Side-chain choices in a minibinder against a glyoxalase-like protein

The target is a glyoxalase-like domain-containing protein from Actinomycetes. Its binding site consists of a patch of strands and the loops around them.

Target sequence: MAAVFKDICLDASDHQALADWWCAAMGYVRRHRDERPVEWPVAIEDPAGRGPLIWVNPVSEAKTVKNRMHIDVFGSTAELVAAGARLVRARDGEIDWDILEDPEGNEFCVFSPSNGT

The starting design is a minibinder of 92 residues: GLSPAERERRSEDSDIQHNLNWLLDQLRNGPPKDNVSLARAVLSLAKIRRQMNPENQRLLDRVMEALRKRVEASPSEEFKSLYRQAEAAMAQ

Predicted starting complex, target first:
């Protein structure tokens, strides 16, 4: 076995704002609640301990192409759009999920919560 | 298993290592327009060098060498001033 999963990294132009956005969106929290230099990467974590740690790294490069990796979430598309996500494609007869972008244009998919059968 | 204090210290060491690796990558591969921001990040880490484990101290030394190379190529007095502060913090 050559590798063990560690963390997810998410590059961002405004890493502080994107970290806060995803914390609000998914109920994640900043790992280090004490004040840290704004220049440092931000680690956000699931307080329930179920989801992976996400590092939000500051980078100066703008996103120019579709990401080849994305996350899937259960949630409310309407609430995510009200919070600043952009709806790219609503579910239809071919797909049973919505495709959104976070405020930095990272694609992710939104599924209805599993309790809605 | 590890005590709660040991787990917290290992977690902090790992998080410091993440920041140092991120800095090294940015200093080697990132654009010159980020120099001031990167220098501030390096200065913040240099101030806590004595609390780092030996591996992270050595990684910070590599980060400082990468920063120095950028200073040699830059006319920015703000950038040079931050480098001198980081260098002084390394000696503390």
């Amino acid at each position: 076995m050559a590798a063990v999963f560690k963390d997810i990294c998410l590059d961002a132009s405004d890493h502080q704002a994107l970290a806060d956005w995803w914390c609000a969106a998914m109920g994640y929290v900043r790992r280090h609640r004490d004040e840290r230099p704004v220049e440092w990467p931000v680690a956000i974590e699931d307080p329930a301990g179920r989801g992976p740690l996400i590092w939000v790294n500051p980078v100066s490069e703008a996103k120019t192409v579709k990401n080849r990796m994305h996350i899937d979430v259960f949630g409310s598309t309407a609430e995510l759009v009200a919070a600043g996500a952009r709806l790219v494609r609503a579910r239809d007869g071919e797909i049973d999920w919505d495709i959104l972008e976070d405020p930095e244009g990272n694609e992710f998919c939104v599924f209805s919560p599993s309790n809605g059968t | 298993g590890l005590s709660p204090a040991e787990r917290e210290r290992r977690s902090e060491d790992s998080d410091i290592q993440h920041n140092l690796n991120w800095l090294l990558d940015q200093l080697r591969n990132g654009p010159p327009k980020d120099n001031v921001s990167l220098a501030r990040a390096v200065l913040s880490l240099a101030k806590i060098r004595r609390q780092m484990n030996p591996e992270n101290q050595r990684l910070l030394d590599r980060v400082m060498e990468a920063l120095r190379k950028r200073v040699e190529a830059s006319p920015s007095e703000e950038f040079k001033s931050l480098y001198r502060q980081a260098e002084a913090a390394m000696a503390q």

Every structure and effect on binding described here is a computed estimate, presumably reasonable but not measured. Residues belong to the binder unless marked as the target's.

Two helices form the starting interface. On helix 1, Glu12 and Asp15 make salt bridges with target Arg36 and Arg31, respectively, while His18 and Trp22 lie against a patch formed by target Pro41, Trp55, Asn57 and Pro58. On helix 2, Asp34 hydrogen-bonds to target Ser60, Arg40 rests on target Glu39, and Ser44 and Leu45 meet target Trp40. Each mutant is made from the best design so far, the incumbent, and its edits are kept only if it does better.

If Arg40Tyr and Ser44Thr are introduced, the predicted verdict for binding is severe impairment. On helix 2, tyrosine removes a positive charge beside target Glu39, and threonine adds a methyl group where serine meets target Pro37 and Trp40. Lost attraction or crowding could be responsible, but the mutant cannot be placed reliably on the target.

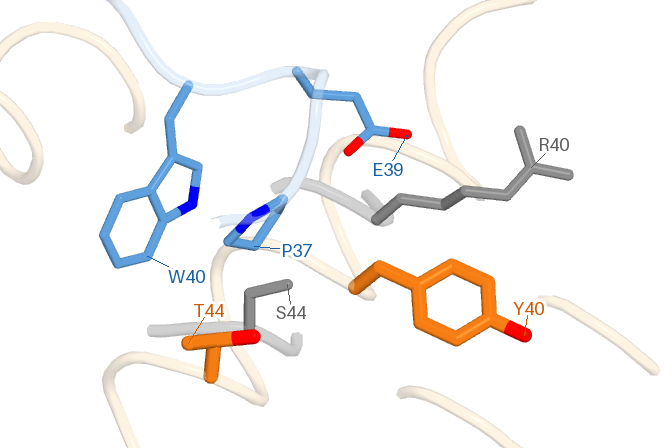
Arg40Tyr and Ser44Thr beside target Pro37, Glu39 and Trp40, with old side chains in gray, new ones in orange and target residues in blue. Dashes in these pictures mark polar contacts in a single prediction; a bond that most other predictions lack is treated as absent in the text.

Should Glu12Asp, Arg40Phe and Leu45Met be adopted, the target is expected to be held more weakly. The edits shorten the acid paired with target Arg36, remove the charge beside target Glu39 and put a more flexible chain by target Trp40. The new contacts are uncertain, so the cost cannot be apportioned.

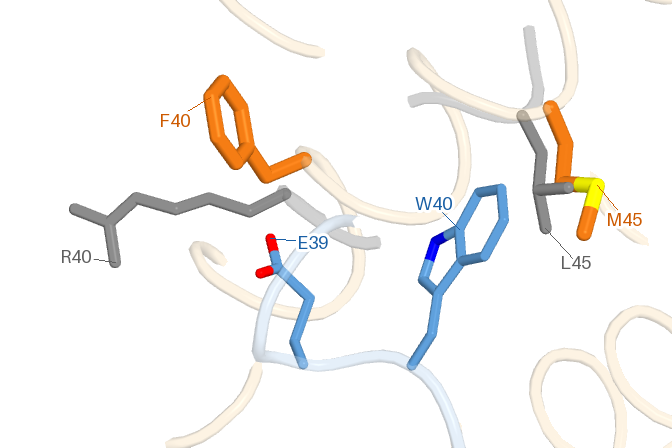
Arg40Phe and Leu45Met with target Glu39 and Trp40.

For the binder in complex with the target, Glu12Tyr with His18Ile is computed to reduce affinity sharply. No dependable bound arrangement emerges. Tyrosine cannot form the salt bridge to target Arg36, and isoleucine lacks the ring that lies against target Pro41 and Trp55 and hydrogen-bonds to target Asn57.

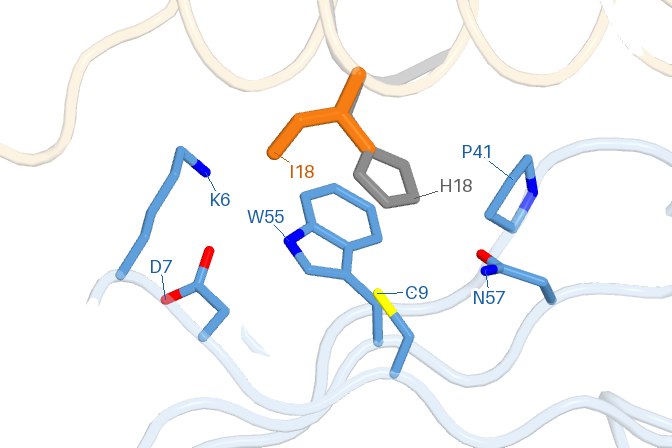
His18Ile laid onto the incumbent's pose, near target Pro41, Trp55 and Asn57.

If His18Phe and Gln26Thr are introduced on helix 1, binding is predicted to suffer greatly, and the binder's placement becomes uncertain. Phenylalanine keeps a ring but cannot hydrogen-bond to target Asn57. Since Gln26 only grazes target Pro58 and Val59, the loss of histidine seems the likelier cause.

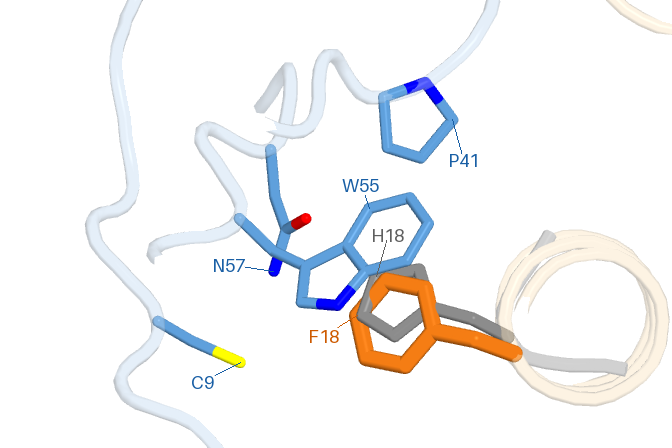
His18Phe among target Cys9, Pro41, Trp55 and Asn57.

Should Trp22His and Ala41Gly be adopted, the target is expected to be held more tightly. Histidine preserves tryptophan's packing against target Pro41, Asn57 and Pro58, along with its hydrogen bond to the backbone of target Pro58. On helix 2, Ala41 only brushes target Glu39 and Trp40, whereas the Gly41 backbone hydrogen-bonds to that tryptophan. This bond may explain the gain, though neither edit is tested alone. Both pass into the new incumbent.

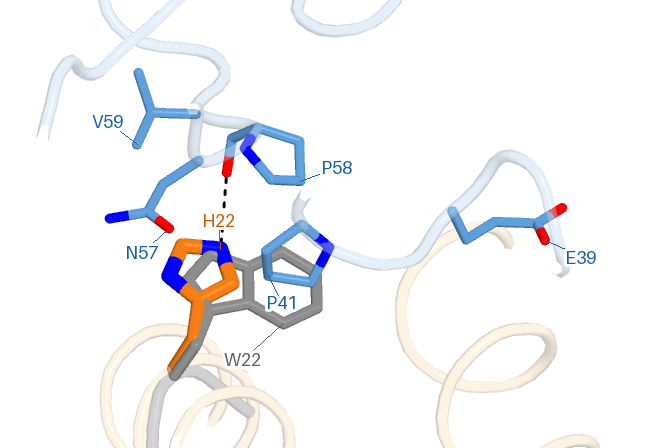
Trp22His against target Pro41, Asn57 and Pro58.

In the modelled complex, Glu12Trp, His18Met and Gly41Leu together lower affinity greatly. The side chains that bond to target Arg36 and Asn57 are gone, and leucine adds bulk where the backbone approaches target Trp40. Any of these could matter, and there is no trustworthy pose to distinguish them.

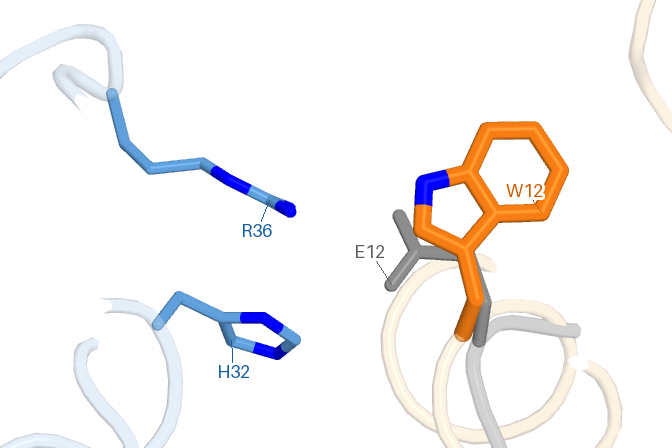
Glu12Trp laid onto the incumbent's pose, near target His32 and Arg36.

If Asp15Gln, Lys33Asn and Ser37Asn are introduced, the prediction is a large impairment, with the bound geometry unresolved. Lys33 and Ser37 merely skim target Ser60 and Glu39. Asp15, however, pairs with target Arg31, hydrogen-bonds to target His32 and rests on target Trp55, which makes its longer, neutral replacement the main suspect.

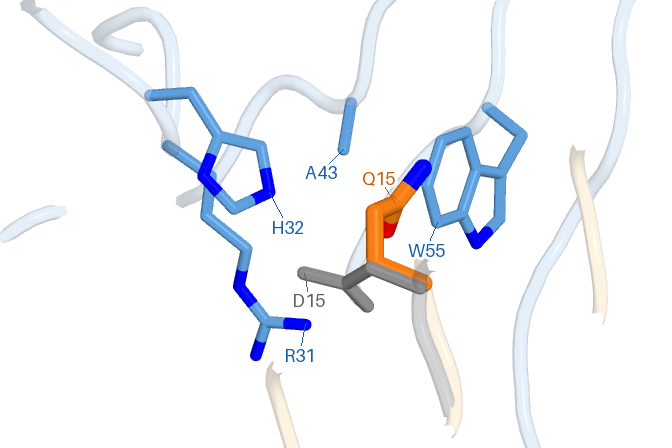
Asp15Gln superimposed on the incumbent's pose, with target Arg31, His32 and Trp55.

Should Asp15Asn and Arg40Lys be adopted, the predicted hold on the target is far weaker. Lysine keeps the charge beside target Glu39, while asparagine keeps aspartate's shape but loses the charge facing target Arg31. This suggests that the acid matters, although the new contacts are unknown and lysine may share the blame.

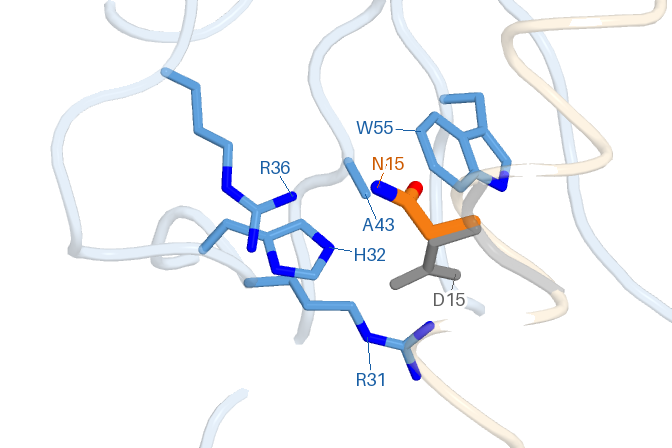
Asp15Asn superimposed on the incumbent's pose, with target Arg31, His32 and Trp55.

For the bound design, Glu12Leu, Asp34Ser and Ser44Leu make a strongly affinity-reducing change, as computed. Leu12 loses the salt bridge with target Arg36, and Ser34 retains only a light touch on target Ser60 in place of a hydrogen bond. Leu44 meets target Pro37 and Trp40 as serine does, apparently without compensating for these polar losses.

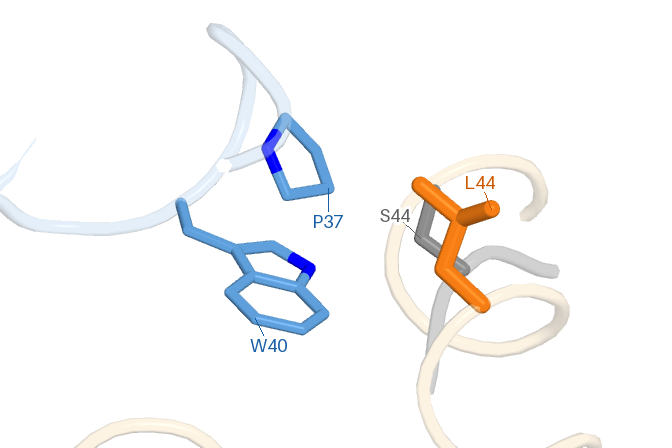
Ser44Leu against target Pro37 and Trp40.

If His22Leu, Asp34Gln and Leu45Met are introduced, the computed verdict is a major loss of binding. All three positions keep neighbours on the target, but Leu22 and Gln34 lack the hydrogen bonds to target Pro58 and Ser60, and the Gly41 bond to target Trp40 also disappears. New bonds from Gln26 to the target Pro58 backbone and from Ser44 to target Trp40 seem inadequate substitutes.

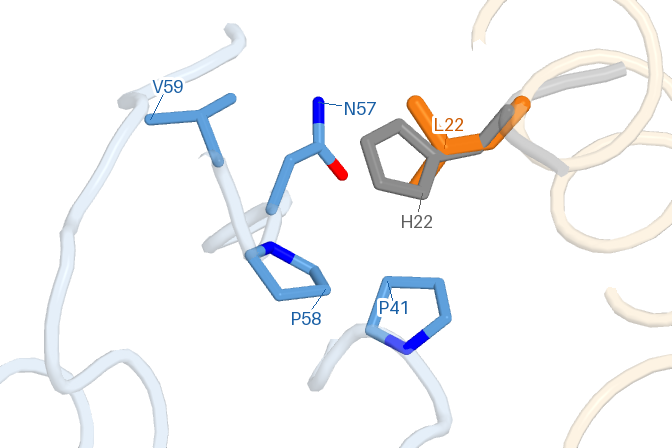
His22Leu beside target Pro41, Asn57 and Pro58.

Should His22Thr and Ser37Arg be adopted, the target is predicted to be held more loosely. The small threonine reaches only target Pro41, and Arg37 makes just glancing contacts with target Glu39 and the loop around target Val59. Gln26 takes up a bond to the target Pro58 backbone, but Gly41 loses its own bond. Reduced packing at position 22 plausibly contributes.

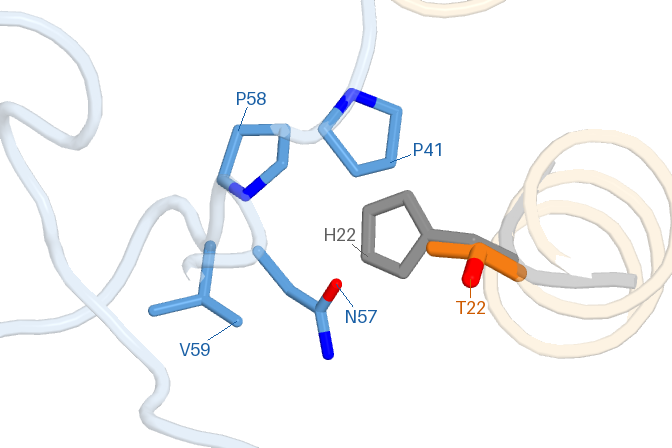
His22Thr with target Pro41, Asn57, Pro58 and Val59.

In complex with the target, Asn19Ile with Gly41Ala is predicted to enhance affinity. On helix 1, Asn19 lies against target Trp40 and Pro41; isoleucine keeps both and reaches target Trp55 too. A hydrocarbon side chain probably suits these nonpolar rings better than an amide, which must shed water to be buried. Ala41 retains the backbone bond to target Trp40, so that bond does not require glycine, and it also leans on target Glu39. Although Asp15 loses its packing against target His32, this mutant becomes the incumbent.

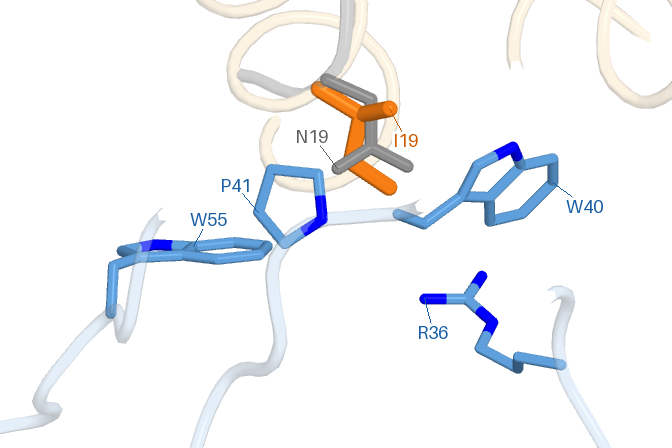
Asn19Ile among target Trp40, Pro41 and Trp55.

If Ser11Trp, His22Phe and Ser37Asn are introduced, binding is expected to be impaired. Trp11 trades a hydrogen bond to target Arg31 for packing against target His32, Arg36 and Trp40, and the Glu12 salt bridge is lost. Phe22 packs like histidine but cannot bond to the target Pro58 backbone, while Asn37 remains peripheral. The added aromatic surface apparently does not repay the polar losses.

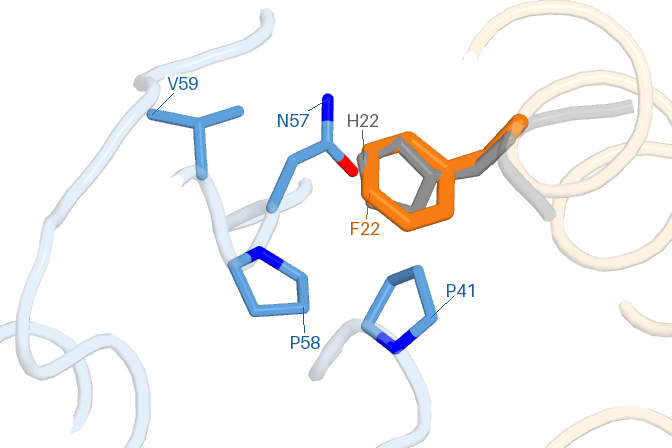
His22Phe against target Pro41, Asn57 and Pro58.

Should Asp15Tyr, His18Tyr and Ala41Asn be adopted, the modelled grip on the target is much weaker, and no reliable complex results. All three edits enlarge side chains at the interface, and Tyr15 forfeits the salt bridge with target Arg31. Crowding near target Trp55 and Trp40 is a possible further cost.

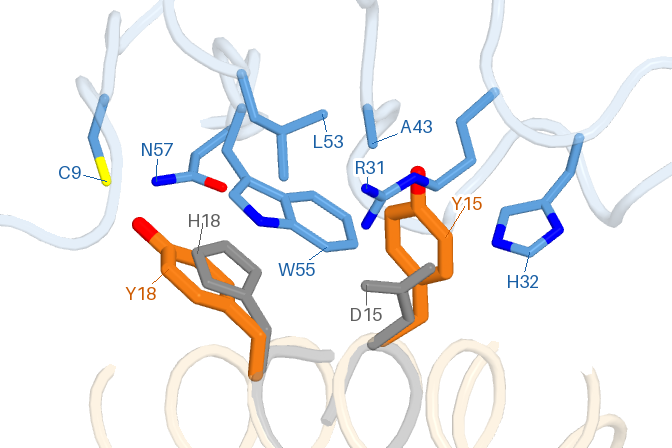
Asp15Tyr and His18Tyr laid onto the incumbent's pose, near target Arg31, His32, Trp55 and Asn57.

For the bound design, Glu12Asn with His22Ala is computed to be affinity-reducing. Asn12 has no lasting partner in place of target Arg36, and Ala22 scarcely reaches target Pro41, giving up the ring's packing and hydrogen bond. Fresh contacts of Asp15 with target His32 and of Pro31 with target Ser60 appear insufficient to compensate.

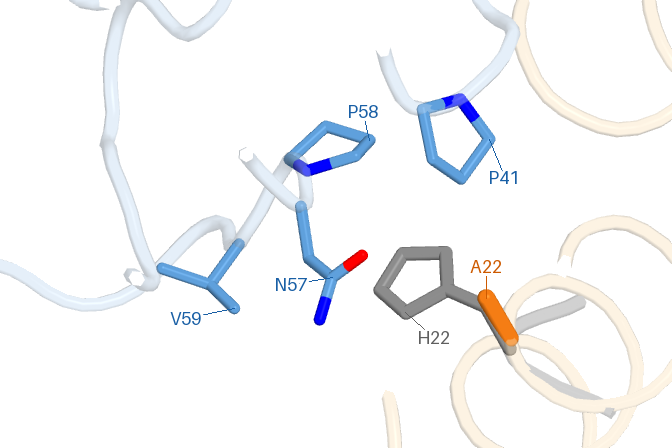
His22Ala with target Pro41, Asn57 and Pro58.

If Ser11Arg, Gln26Arg and Leu45Ala are introduced, the predicted verdict is improvement. Where glutamine hardly engages the target, the longer Arg26 lies along target Val59 and forms a salt bridge with target Glu61, a likely source of the gain. Ala45 largely withdraws from target Trp40, while Ile16 now packs there. Arg11 replaces a hydrogen bond to target Arg31 with packing that brings like charges together, so its own value is doubtful. All three edits are carried forward.

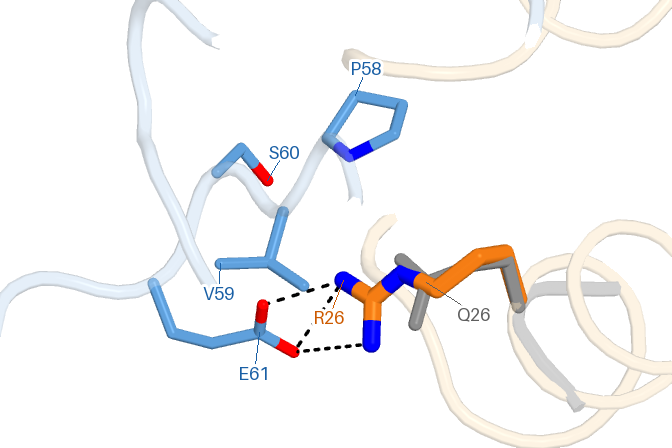
Gln26Arg beside target Pro58, Val59, Ser60 and Glu61.

Should His22Trp and Asn29Ala be adopted, the target is expected to be held about equally tightly, so the incumbent stays. Tryptophan also has a ring NH, and it reproduces histidine's packing and bond to the target Pro58 backbone. Ala29 gives up only a faint contact with target Glu61.

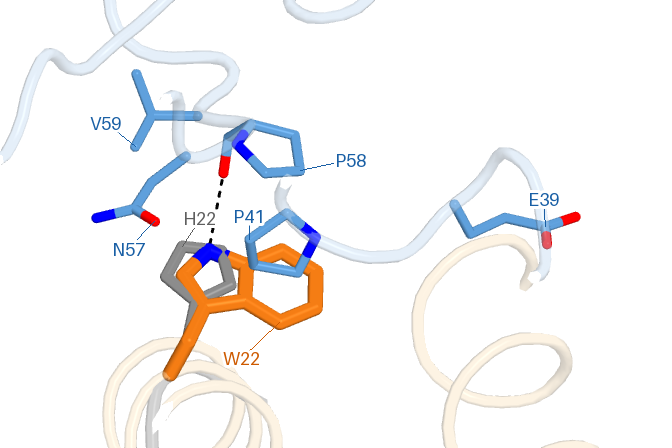
His22Trp against target Pro41, Asn57 and Pro58.

In the modelled complex, Glu12Asp with Asp34Leu reduces affinity greatly. Glu12 has no stable partner in this incumbent, whereas Asp12 pairs with target Arg36, and the binder shifts. Asp15 exchanges its salt bridge with target Arg31 for one with target Arg36, and Glu8 pairs with target Arg33. Leu34 cannot hydrogen-bond to target Ser60. The new salt bridges seem not to offset the loss of the original polar contacts.

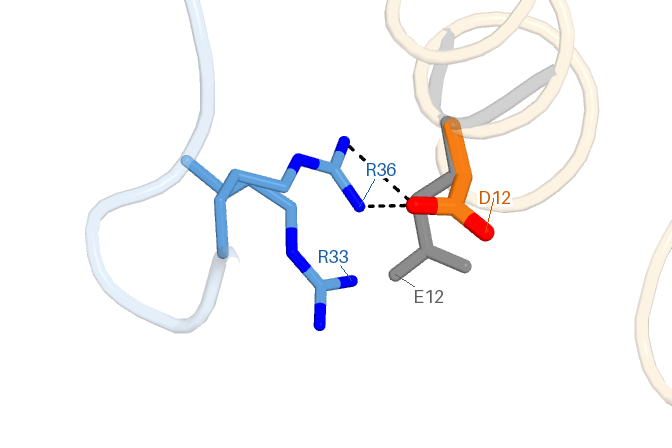
Glu12Asp near target Arg33 and Arg36, with the old binder laid onto the new pose.

If His22Trp and Pro75Thr are introduced, predicted binding is essentially unchanged, and neither edit is kept. Trp22 again matches histidine's contacts, and position 75 lies in a loop where neither residue engages the target steadily.

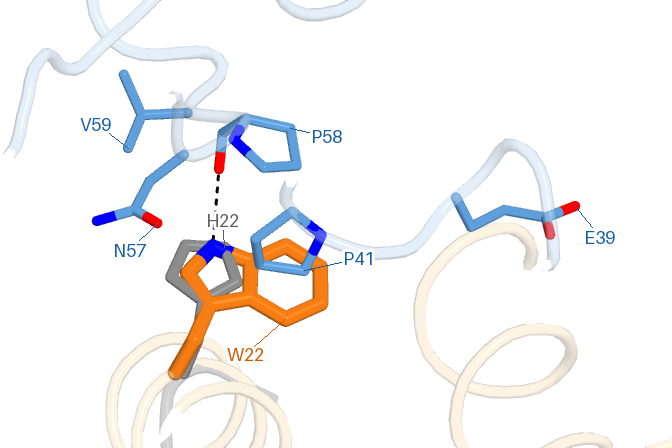
His22Trp with target Glu39, Pro41, Asn57, Pro58 and Val59.

The best design overall differs from the start by Ser11Arg, Asn19Ile, Trp22His, Gln26Arg and Leu45Ala. It is predicted to bind far better, with a confidently modelled interface.

Final sequence: GLSPAERERRREDSDIQHILNHLLDRLRNGPPKDNVSLARAVLSAAKIRRQMNPENQRLLDRVMEALRKRVEASPSEEFKSLYRQAEAAMAQ

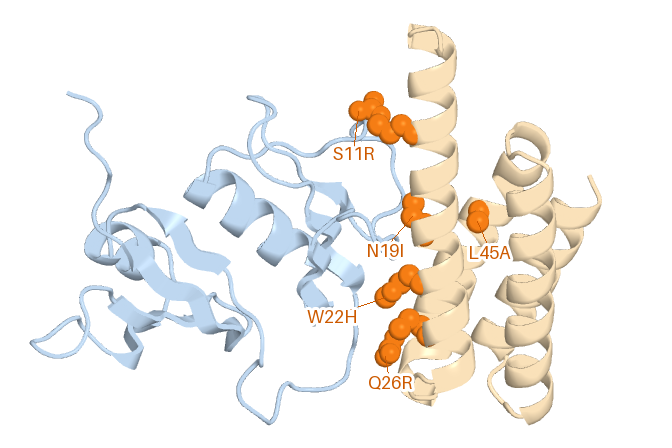
The whole final complex, with the target in pale blue, the binder in pale orange and side chains that differ from the start as orange spheres.

The predictions favor an interface carried mainly by helix 1: aspartate at 15 for target Arg31 and His32, histidine at 18 for target Trp55 and Asn57, and nonpolar side chains at 16 and 19 against target Trp40. Position 22 suits a ring that can donate a hydrogen bond to the target Pro58 backbone, either histidine or tryptophan, and position 26 suits a long, positive side chain facing target Glu61. On helix 2, they favor Asp34 for target Ser60, Arg40 beside target Glu39, and small residues at 41 and 44 by target Trp40. Because the edits come in groups, these preferences are inferences. They argue against neutralizing Asp15, trading the hydrogen bonds at 18, 22 and 34 for packing alone, or adding bulk at 41 and 44.